Mutations in a minibinder against a Megamimivirinae RNase H type-1 domain-containing protein

Target sequence: MILCFCDASFDPKSNIAVIAWKIGNNDIQYEIIHDTNNTRAEIIVLLKILSEINQNQQYIIYTDCASLLSRINSRDKIIQSNYKTRCGKNIKNADLYSQIFNKLQGGIQIKHIDGHLPTRDMNSNNITFSQVDKLARKKLRQYISINYQ

Starting binder, 84 residues: QRELTAEEVREELRRAARRFPGNPEFNEAVRVVEREFSPADFERFVRFVNFWREIMSSVPPERAAEQFPEFVRWFVRAWRRRNQ

The predicted pose of the binder on its target:
């Protein structure tokens, strides 16, 4: 069982996010995403993990993004409706959800993690998630500072 | 890691243009840097490339190189806003 963590930090003024992720014992990775929003960045970072893992192994991927989990839990319904709302319009981020659903296989579990616990309440998974969150926020602050120099 | 000189930044920009020929936004940003930047604009670009390289220092070099076109495009977009 390999544990993974993903998070995004988003700046609404610039529409820039930093996505950060950790696969097992590998170093935390990050990437800068332009022209995005908070929810979309959270989906992109999950897709990064799904694209990098060996799908013949067992994984748990932790995210704090409840809307992403809600969509994943409704996968069959969303596919059945061809990614449409009742009004016939595409659900938001349908392009990304279609890619997520194509990569999800039985050895991969997506679970919620609470990103707001005080330090005294954190288990090892919360500590690791906090490290991923902090790196994303640090790199975002550094990158957006370029626009003010 | 060592800061790049202005000549080295030009070489990196040309190398990236050859590596990513099918990226029209990046190709346009490269033309703006080469044709529209004053010497002062280019000196600022060089400083920001080195700042970006510091931010990306923990990213494997291959992955950082893949993200360089987005940094250049973003810098040029910001430069255009300043010169409006």
């Amino acid at each position: 069982m390999i544990l993974c963590f993903c998070d995004a930090s988003f700046d609404p003024k610039s529409n820039i996010a930093v996505i950060a992720w950790k696969i097992g014992n590998n170093d935390i990775q990050y990437e800068i995403i332009h022209d995005t929003n908070n929810t979309r960045a959270e989906i992109i970072v999950l897709l990064k993990i799904l694209s990098e893992i060996n799908q013949n192994q067992q994984y748990i991927i932790y995210t704090d993004c409840a809307s992403l989990l809600s969509r994943i839990n409704s996968r069959d319904k969303i596919i059945q409706s061809n990614y449409k709302t009742r009004c016939g319009k595409n659900i938001k981020n349908a392009d990304l959800y279609s890619q997520i659903f194509n990569k999800l296989q039985g050895g991969i579990q997506i679970k919620h993690i609470d990103g707001h616990l005080p330090t005294r309440d954190m288990n090892s998974n919360n500590i690791t998630f906090s490290q991923v969150d902090k790196l994303a926020r640090k790199k975002l602050r550094q990158y957006i500072s370029i626009n003010y120099q | 890691q060592r800061e790049l000189t202005a000549e080295e930044v030009r070489e990196e920009l040309r190398r990236a243009a050859r590596r990513f020929p099918g990226n029209p936004e990046f190709n346009e940003a490269v033309r703006v840097v080469e044709r529209e930047f004053s010497p002062a604009d280019f000196e600022r670009f060089v400083r920001f490339v080195n700042f970006w390289r510091e931010i990306m220092s923990s990213v494997p070099p291959e992955r950082a190189a893949e993200q360089f076109p987005e940094f250049v495009r973003w810098f040029v977009r910001a430069w255009r806003r300043r010169n409006q």

The site combined a target helix bearing Tyr143 and Ile146 with a strand running through Tyr30, Glu31, Ile32 and His34. The binder covered it with its third and fourth helices and the loop between them. All structures and outcomes here were computed, and none was measured in an assay. Each trial mutated the current lead, initially the starting binder, and was compared with it.

Trial 1 made Ser58→Thr in the binder's loop, where serine rested against target Tyr30. The variant was predicted to be a weaker binder and was dropped. It had no reliable placement on the target, perhaps because a branched side chain crowded the loop.

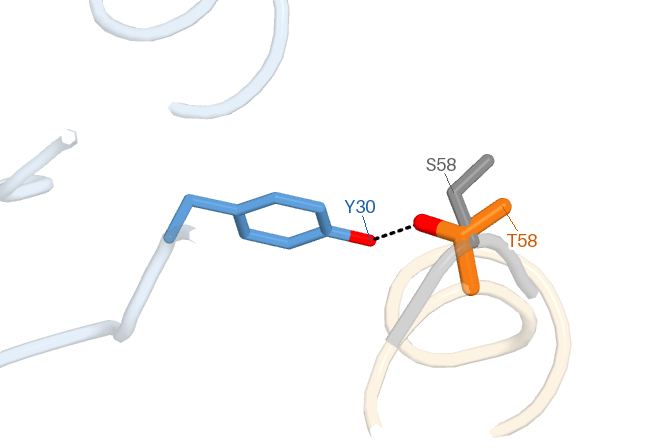
Ser58→Thr beside target Tyr30, with the old side chain gray, the new one orange and target residues blue. Here and below, any dashes link polar atoms that lie close in one sampled model; a bond that most other predictions lack is treated as absent in the text.

Trial 2 made Ile55→His in the third helix. Isoleucine lay against target Gln142 and Tyr143, and its backbone hydrogen-bonded to Tyr30 and Lys139. Predicted binding was far looser, and no dependable pose emerged. The polar imidazole was probably a poor substitute for a hydrophobic side chain.

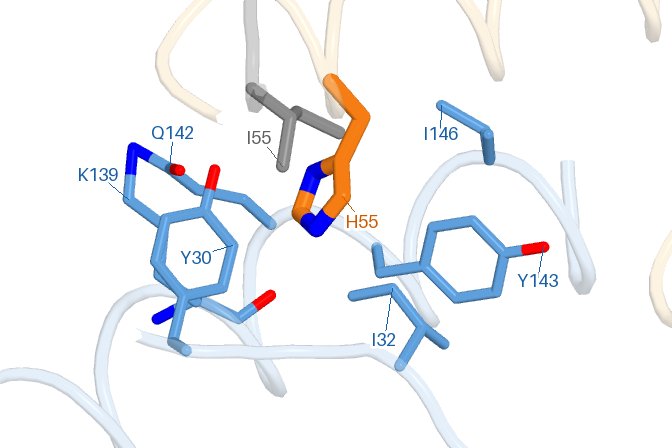
Ile55→His with target Tyr30, Lys139, Gln142 and Tyr143.

Trial 3 made Phe71→Asp in the fourth helix, replacing a ring that touched target Tyr143. With it, the binder was expected to bind far less tightly. Its position became uncertain, plausibly because aspartate removed aromatic packing and put a charge where water could not easily reach it.

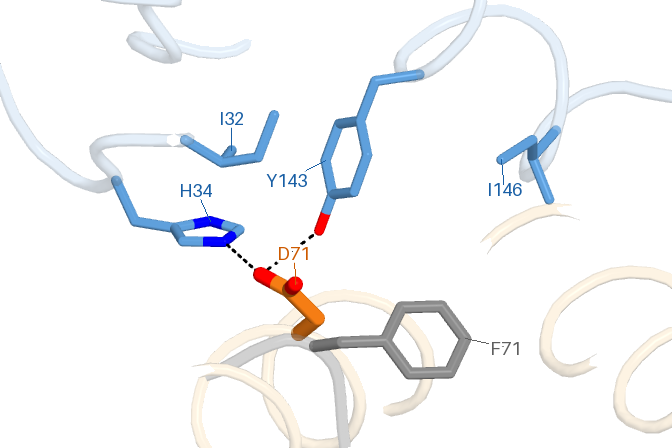
Phe71→Asp with target Ile32, His34, Tyr143 and Ile146.

Trial 4 made Gln67→Lys, at a fourth-helix position touching target Glu31. According to the model, this greatly decreased binding. Lysine might seem a natural partner for glutamate, but no trustworthy pose remained to explain the loss.

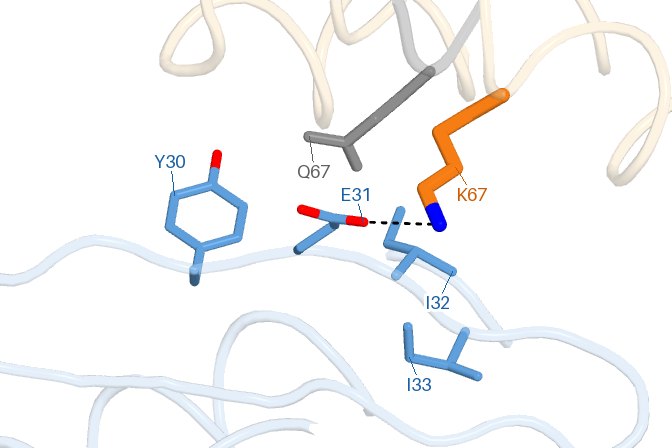
Gln67→Lys along target Tyr30, Glu31, Ile32 and Ile33.

Trial 5 made Ser58→Gly, removing the loop side chain that met target Tyr30. The predicted effect on binding was favorable, and the variant became the current lead. Gly58 hydrogen-bonded to Tyr30 through its backbone, and binder Glu70 gained a hydrogen bond to target His34. Glycine's small size and flexibility probably let the loop settle closer.

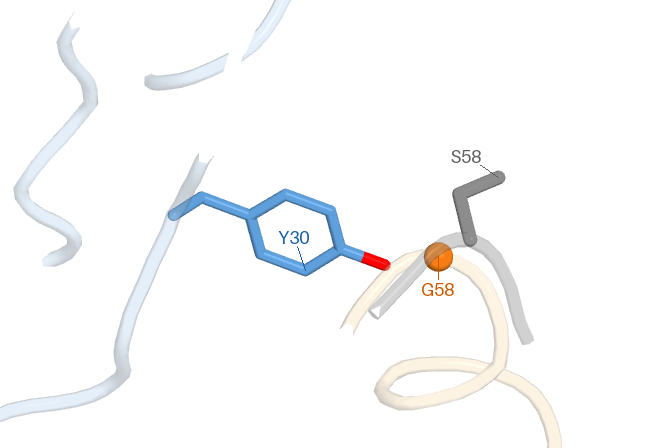
Ser58→Gly beside target Tyr30.

Trial 6 made Ile55→Tyr, again replacing the side chain against target Gln142 and Tyr143. This left predicted affinity about unchanged, so isoleucine stayed. The binder shifted, with Tyr55 lying along target Tyr30, Glu31 and Ile32 and hydrogen-bonding to the Ile32 backbone. Binder Arg44, Phe48 and Phe51 gained contacts while Trp52, Met56 and Gly58 lost theirs. Unlike histidine, the larger ring apparently supported an alternative fit of similar worth.

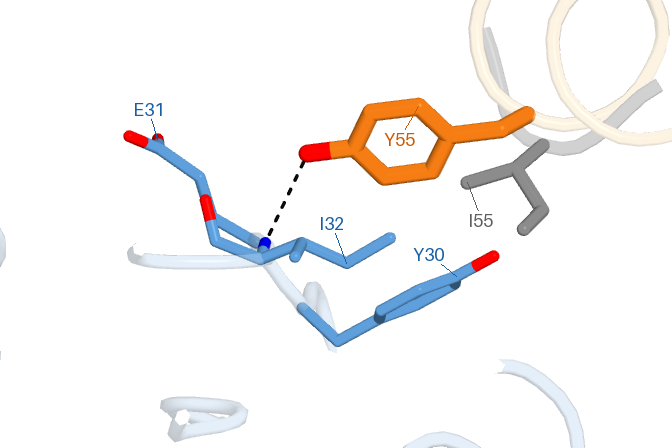
Ile55→Tyr with target Tyr30, Glu31 and Ile32, the old binder overlaid on the new pose.

Trial 7 made Gly58→Val, where the loop backbone bonded to target Tyr30. The variant was computed to be a far weaker binder, with no well-defined pose. Valine branches next to the backbone as threonine does, which suggested that the loop tolerated little bulk here.

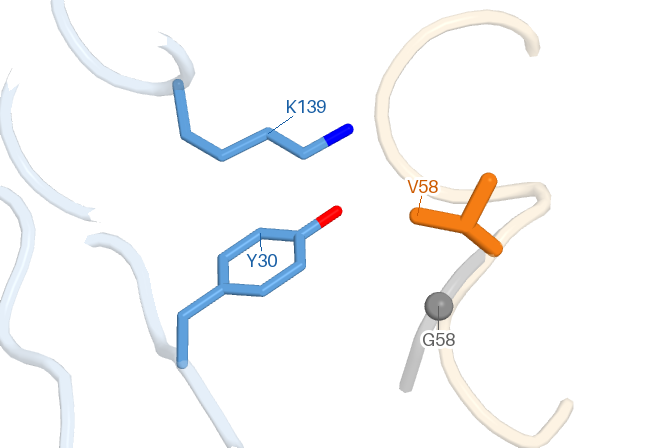
Gly58→Val with target Tyr30 and Lys139.

Trial 8 made Arg63→Phe in the fourth helix. Arginine lay on target Trp21, hydrogen-bonded to Gln29 and the Tyr30 backbone, and formed a salt bridge with Glu31. Modelled binding was much looser, and the binder could not be placed reliably. A phenyl ring could in principle pack against tryptophan, but the missing charge and hydrogen bonds likely mattered more.

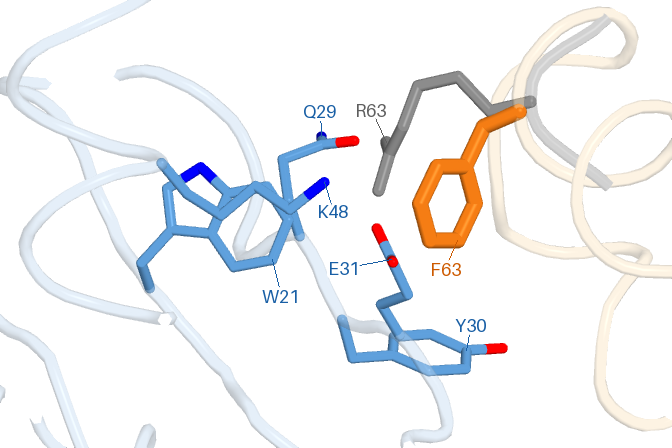
Arg63→Phe overlaid on the earlier pose, with target Trp21, Gln29, Tyr30 and Glu31.

Trial 9 made Phe71→Tyr, adding a hydroxyl to the ring against target Tyr143. The binder was expected to hold far less tightly, and its pose was unresolved. Together with the aspartate result, this suggested a snug, nonpolar space that excluded even one added polar group.

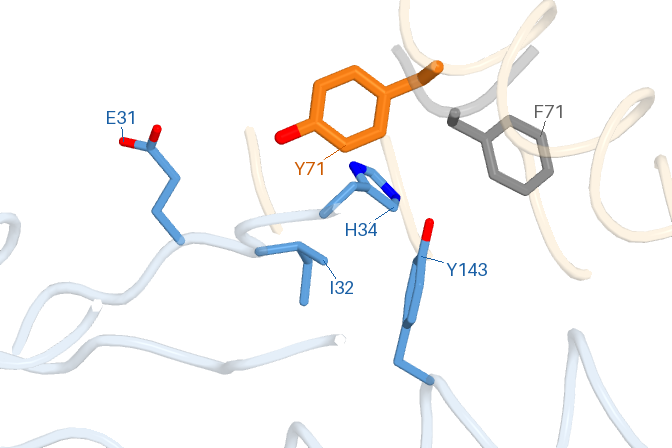
Phe71→Tyr with target Glu31, Ile32, His34 and Tyr143.

Trial 10 made Glu70→His in the fourth helix, where glutamate touched target His34 and hydrogen-bonded to its side chain and backbone. In the model, binding was essentially unaffected, and glutamate stayed. His70 only grazed His34, so those hydrogen bonds probably added little net stability.

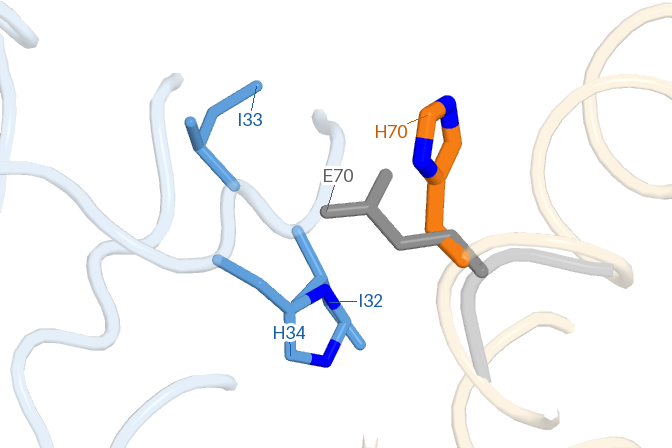
Glu70→His with target Ile32, Ile33 and His34.

Trial 11 made Arg63→Tyr, replacing the arginine that engaged target Trp21, Gln29, Tyr30 and Glu31. The computed effect was strongly detrimental, with no credible pose. Tyrosine can donate a hydrogen bond, but that apparently could not stand in for a flexible, positively charged side chain.

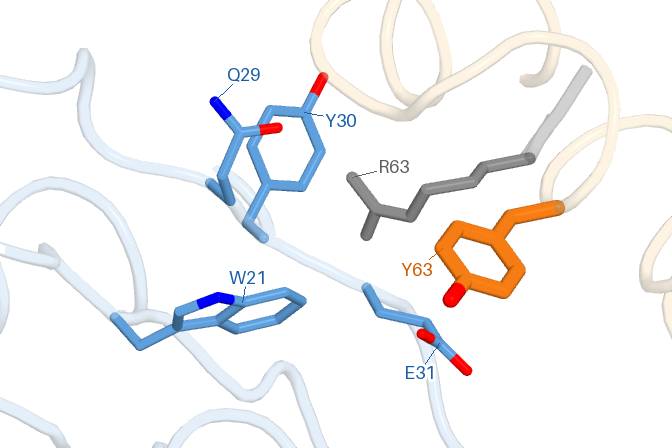
Arg63→Tyr with target Trp21, Gln29, Tyr30 and Glu31.

Trial 12 made Ala78→Asn, at a fourth-helix position without a consistent target contact. Introducing it increased predicted affinity, and it joined Gly58 in the current lead. Asn78 brushed target Asn147, while binder Arg44 lost its hydrogen bond to the target Gln149 backbone. A longer polar side chain may have suited this edge, although so light a contact did not fully explain the gain.

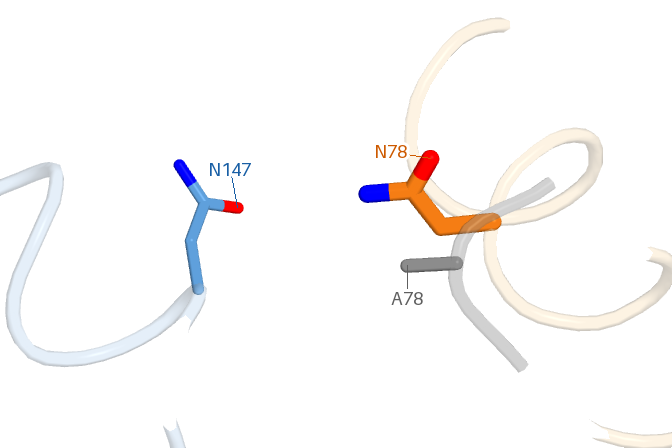
Ala78→Asn beside target Asn147.

Trial 13 made Glu70→Asn. Glutamate bonded to target His34 but also sat near the like charge of Asp35. Predicted binding was on par with the current lead, which was retained. Asn70 scarcely reached His34, and elsewhere the binder gained hydrogen bonds and packing but lost salt bridges to target Glu52 and Asp35. Any relief of repulsion may have been absorbed in that exchange.

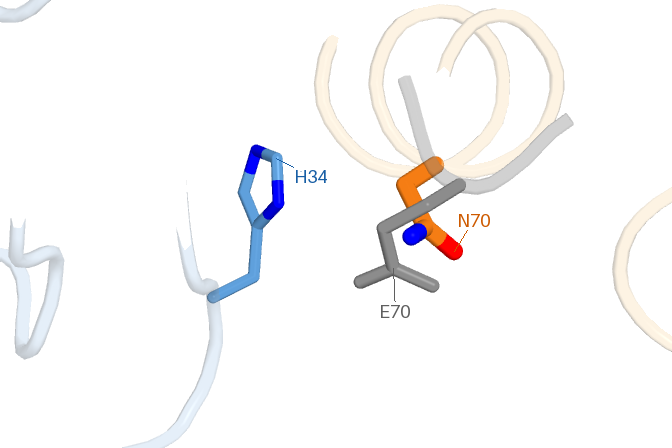
Glu70→Asn beside target His34.

Trial 14 made Gln67→Asp, where glutamine leaned on target Glu31. The binder was expected to bind less tightly, even though Asp67 touched target Ile32 and hydrogen-bonded to His34 and Tyr143. Among other shifts, binder Phe51 and Ile55 lost contacts with target Gln142 and Lys139, respectively. Since lysine also fared poorly, burying either charge here may have been costly.

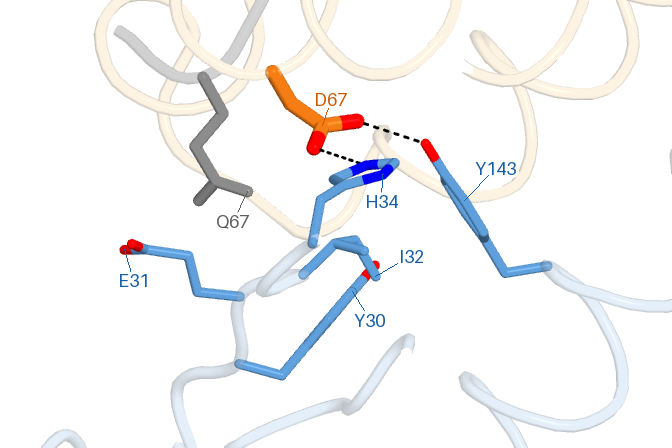
Gln67→Asp with target Glu31, Ile32, His34 and Tyr143.

Trial 15 made Arg63→Tyr in the lead that now carried Asn78, where arginine hydrogen-bonded to target Gln29 and paired with Glu52. According to the model, binding again decreased sharply, leaving no settled pose. Arginine's acidic partner had changed, but its charge and reach still seemed important.

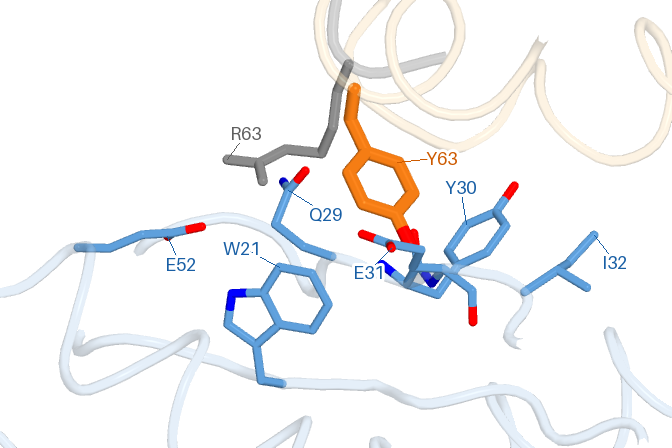
Arg63→Tyr overlaid on the earlier pose, with target Trp21, Gln29, Glu31 and Glu52.

Trial 16 made Phe48→Lys in the third helix, where the ring rested on target Ile146. The predicted effect was strongly favorable, and the mutation was carried forward. Binder Lys48 packed against target Ile146 and Gln149 and hydrogen-bonded to the Ile146 backbone. Its hydrocarbon stem probably preserved packing while its amine satisfied a free carbonyl at the end of the target helix. Elsewhere, binder Arg44 regained its bond to target Gln149, Ile55 reached Ile146, and Arg63 traded Glu52 for Glu31. Binder Glu70 lost its hydrogen bond to His34, and Arg77 its salt bridge with Asp35.

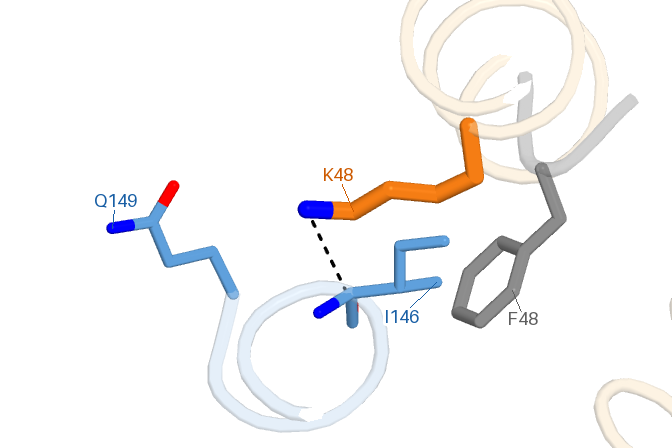
Phe48→Lys with target Ile146 and Gln149.

Trial 17 made Gln1→Met at the binder's amino terminus, which had no lasting contact with the target. Predicted affinity was about unchanged, and glutamine stayed. Methionine made no stable contact either, presumably because it lay too far from the site.

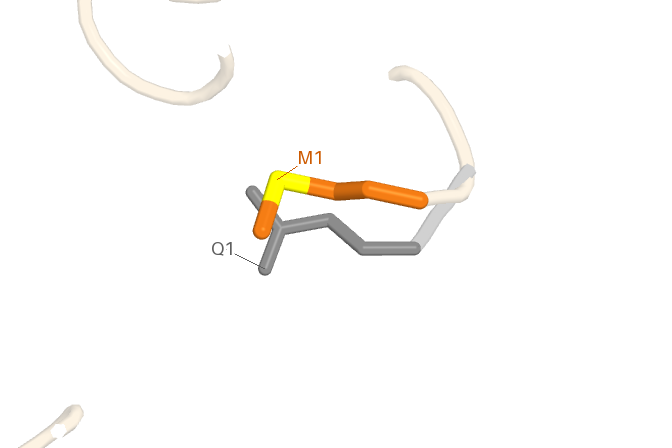
Gln1→Met, with no target residue near enough to draw.

The best design combined Ser58→Gly, Ala78→Asn and Phe48→Lys. It had a confidently modelled interface and was predicted to bind far better than the starting binder.

Final sequence: QRELTAEEVREELRRAARRFPGNPEFNEAVRVVEREFSPADFERFVRKVNFWREIMSGVPPERAAEQFPEFVRWFVRNWRRRNQ

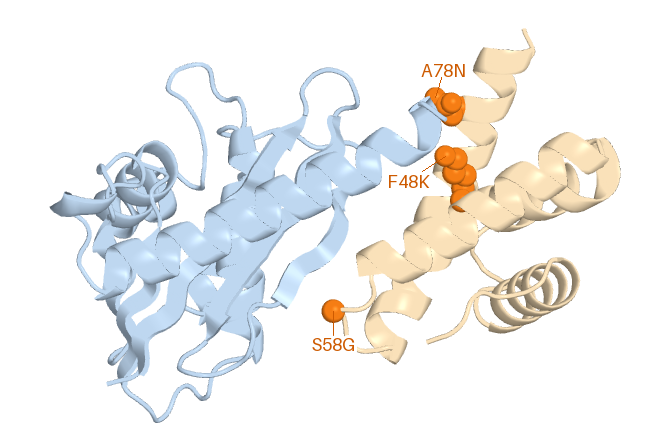
The whole final complex, with the target pale blue, the binder pale orange and side chains that differ from the start as orange spheres.

The predictions favored a hydrophobic center over target Tyr143 and Ile146, supplied by binder Phe51, Trp52, Ile55, Phe71 and Trp74. Only positions 55 and 71 were varied in this group. The former accepted tyrosine with a shifted pose but not histidine, and the latter tolerated neither aspartate nor tyrosine.

Around that center, they favored lysine at binder position 48 to meet the end of the target helix, glycine at 58 against target Tyr30, arginine at 63 near target Gln29 and Glu31, neutral glutamine at 67, and asparagine at 78 beside target Asn147. Binder positions 1 and 70 were indifferent to the mutations tried. The changes to avoid were branched side chains at 58, aromatic rings at 63, either charge at 67 and polar groups at 71.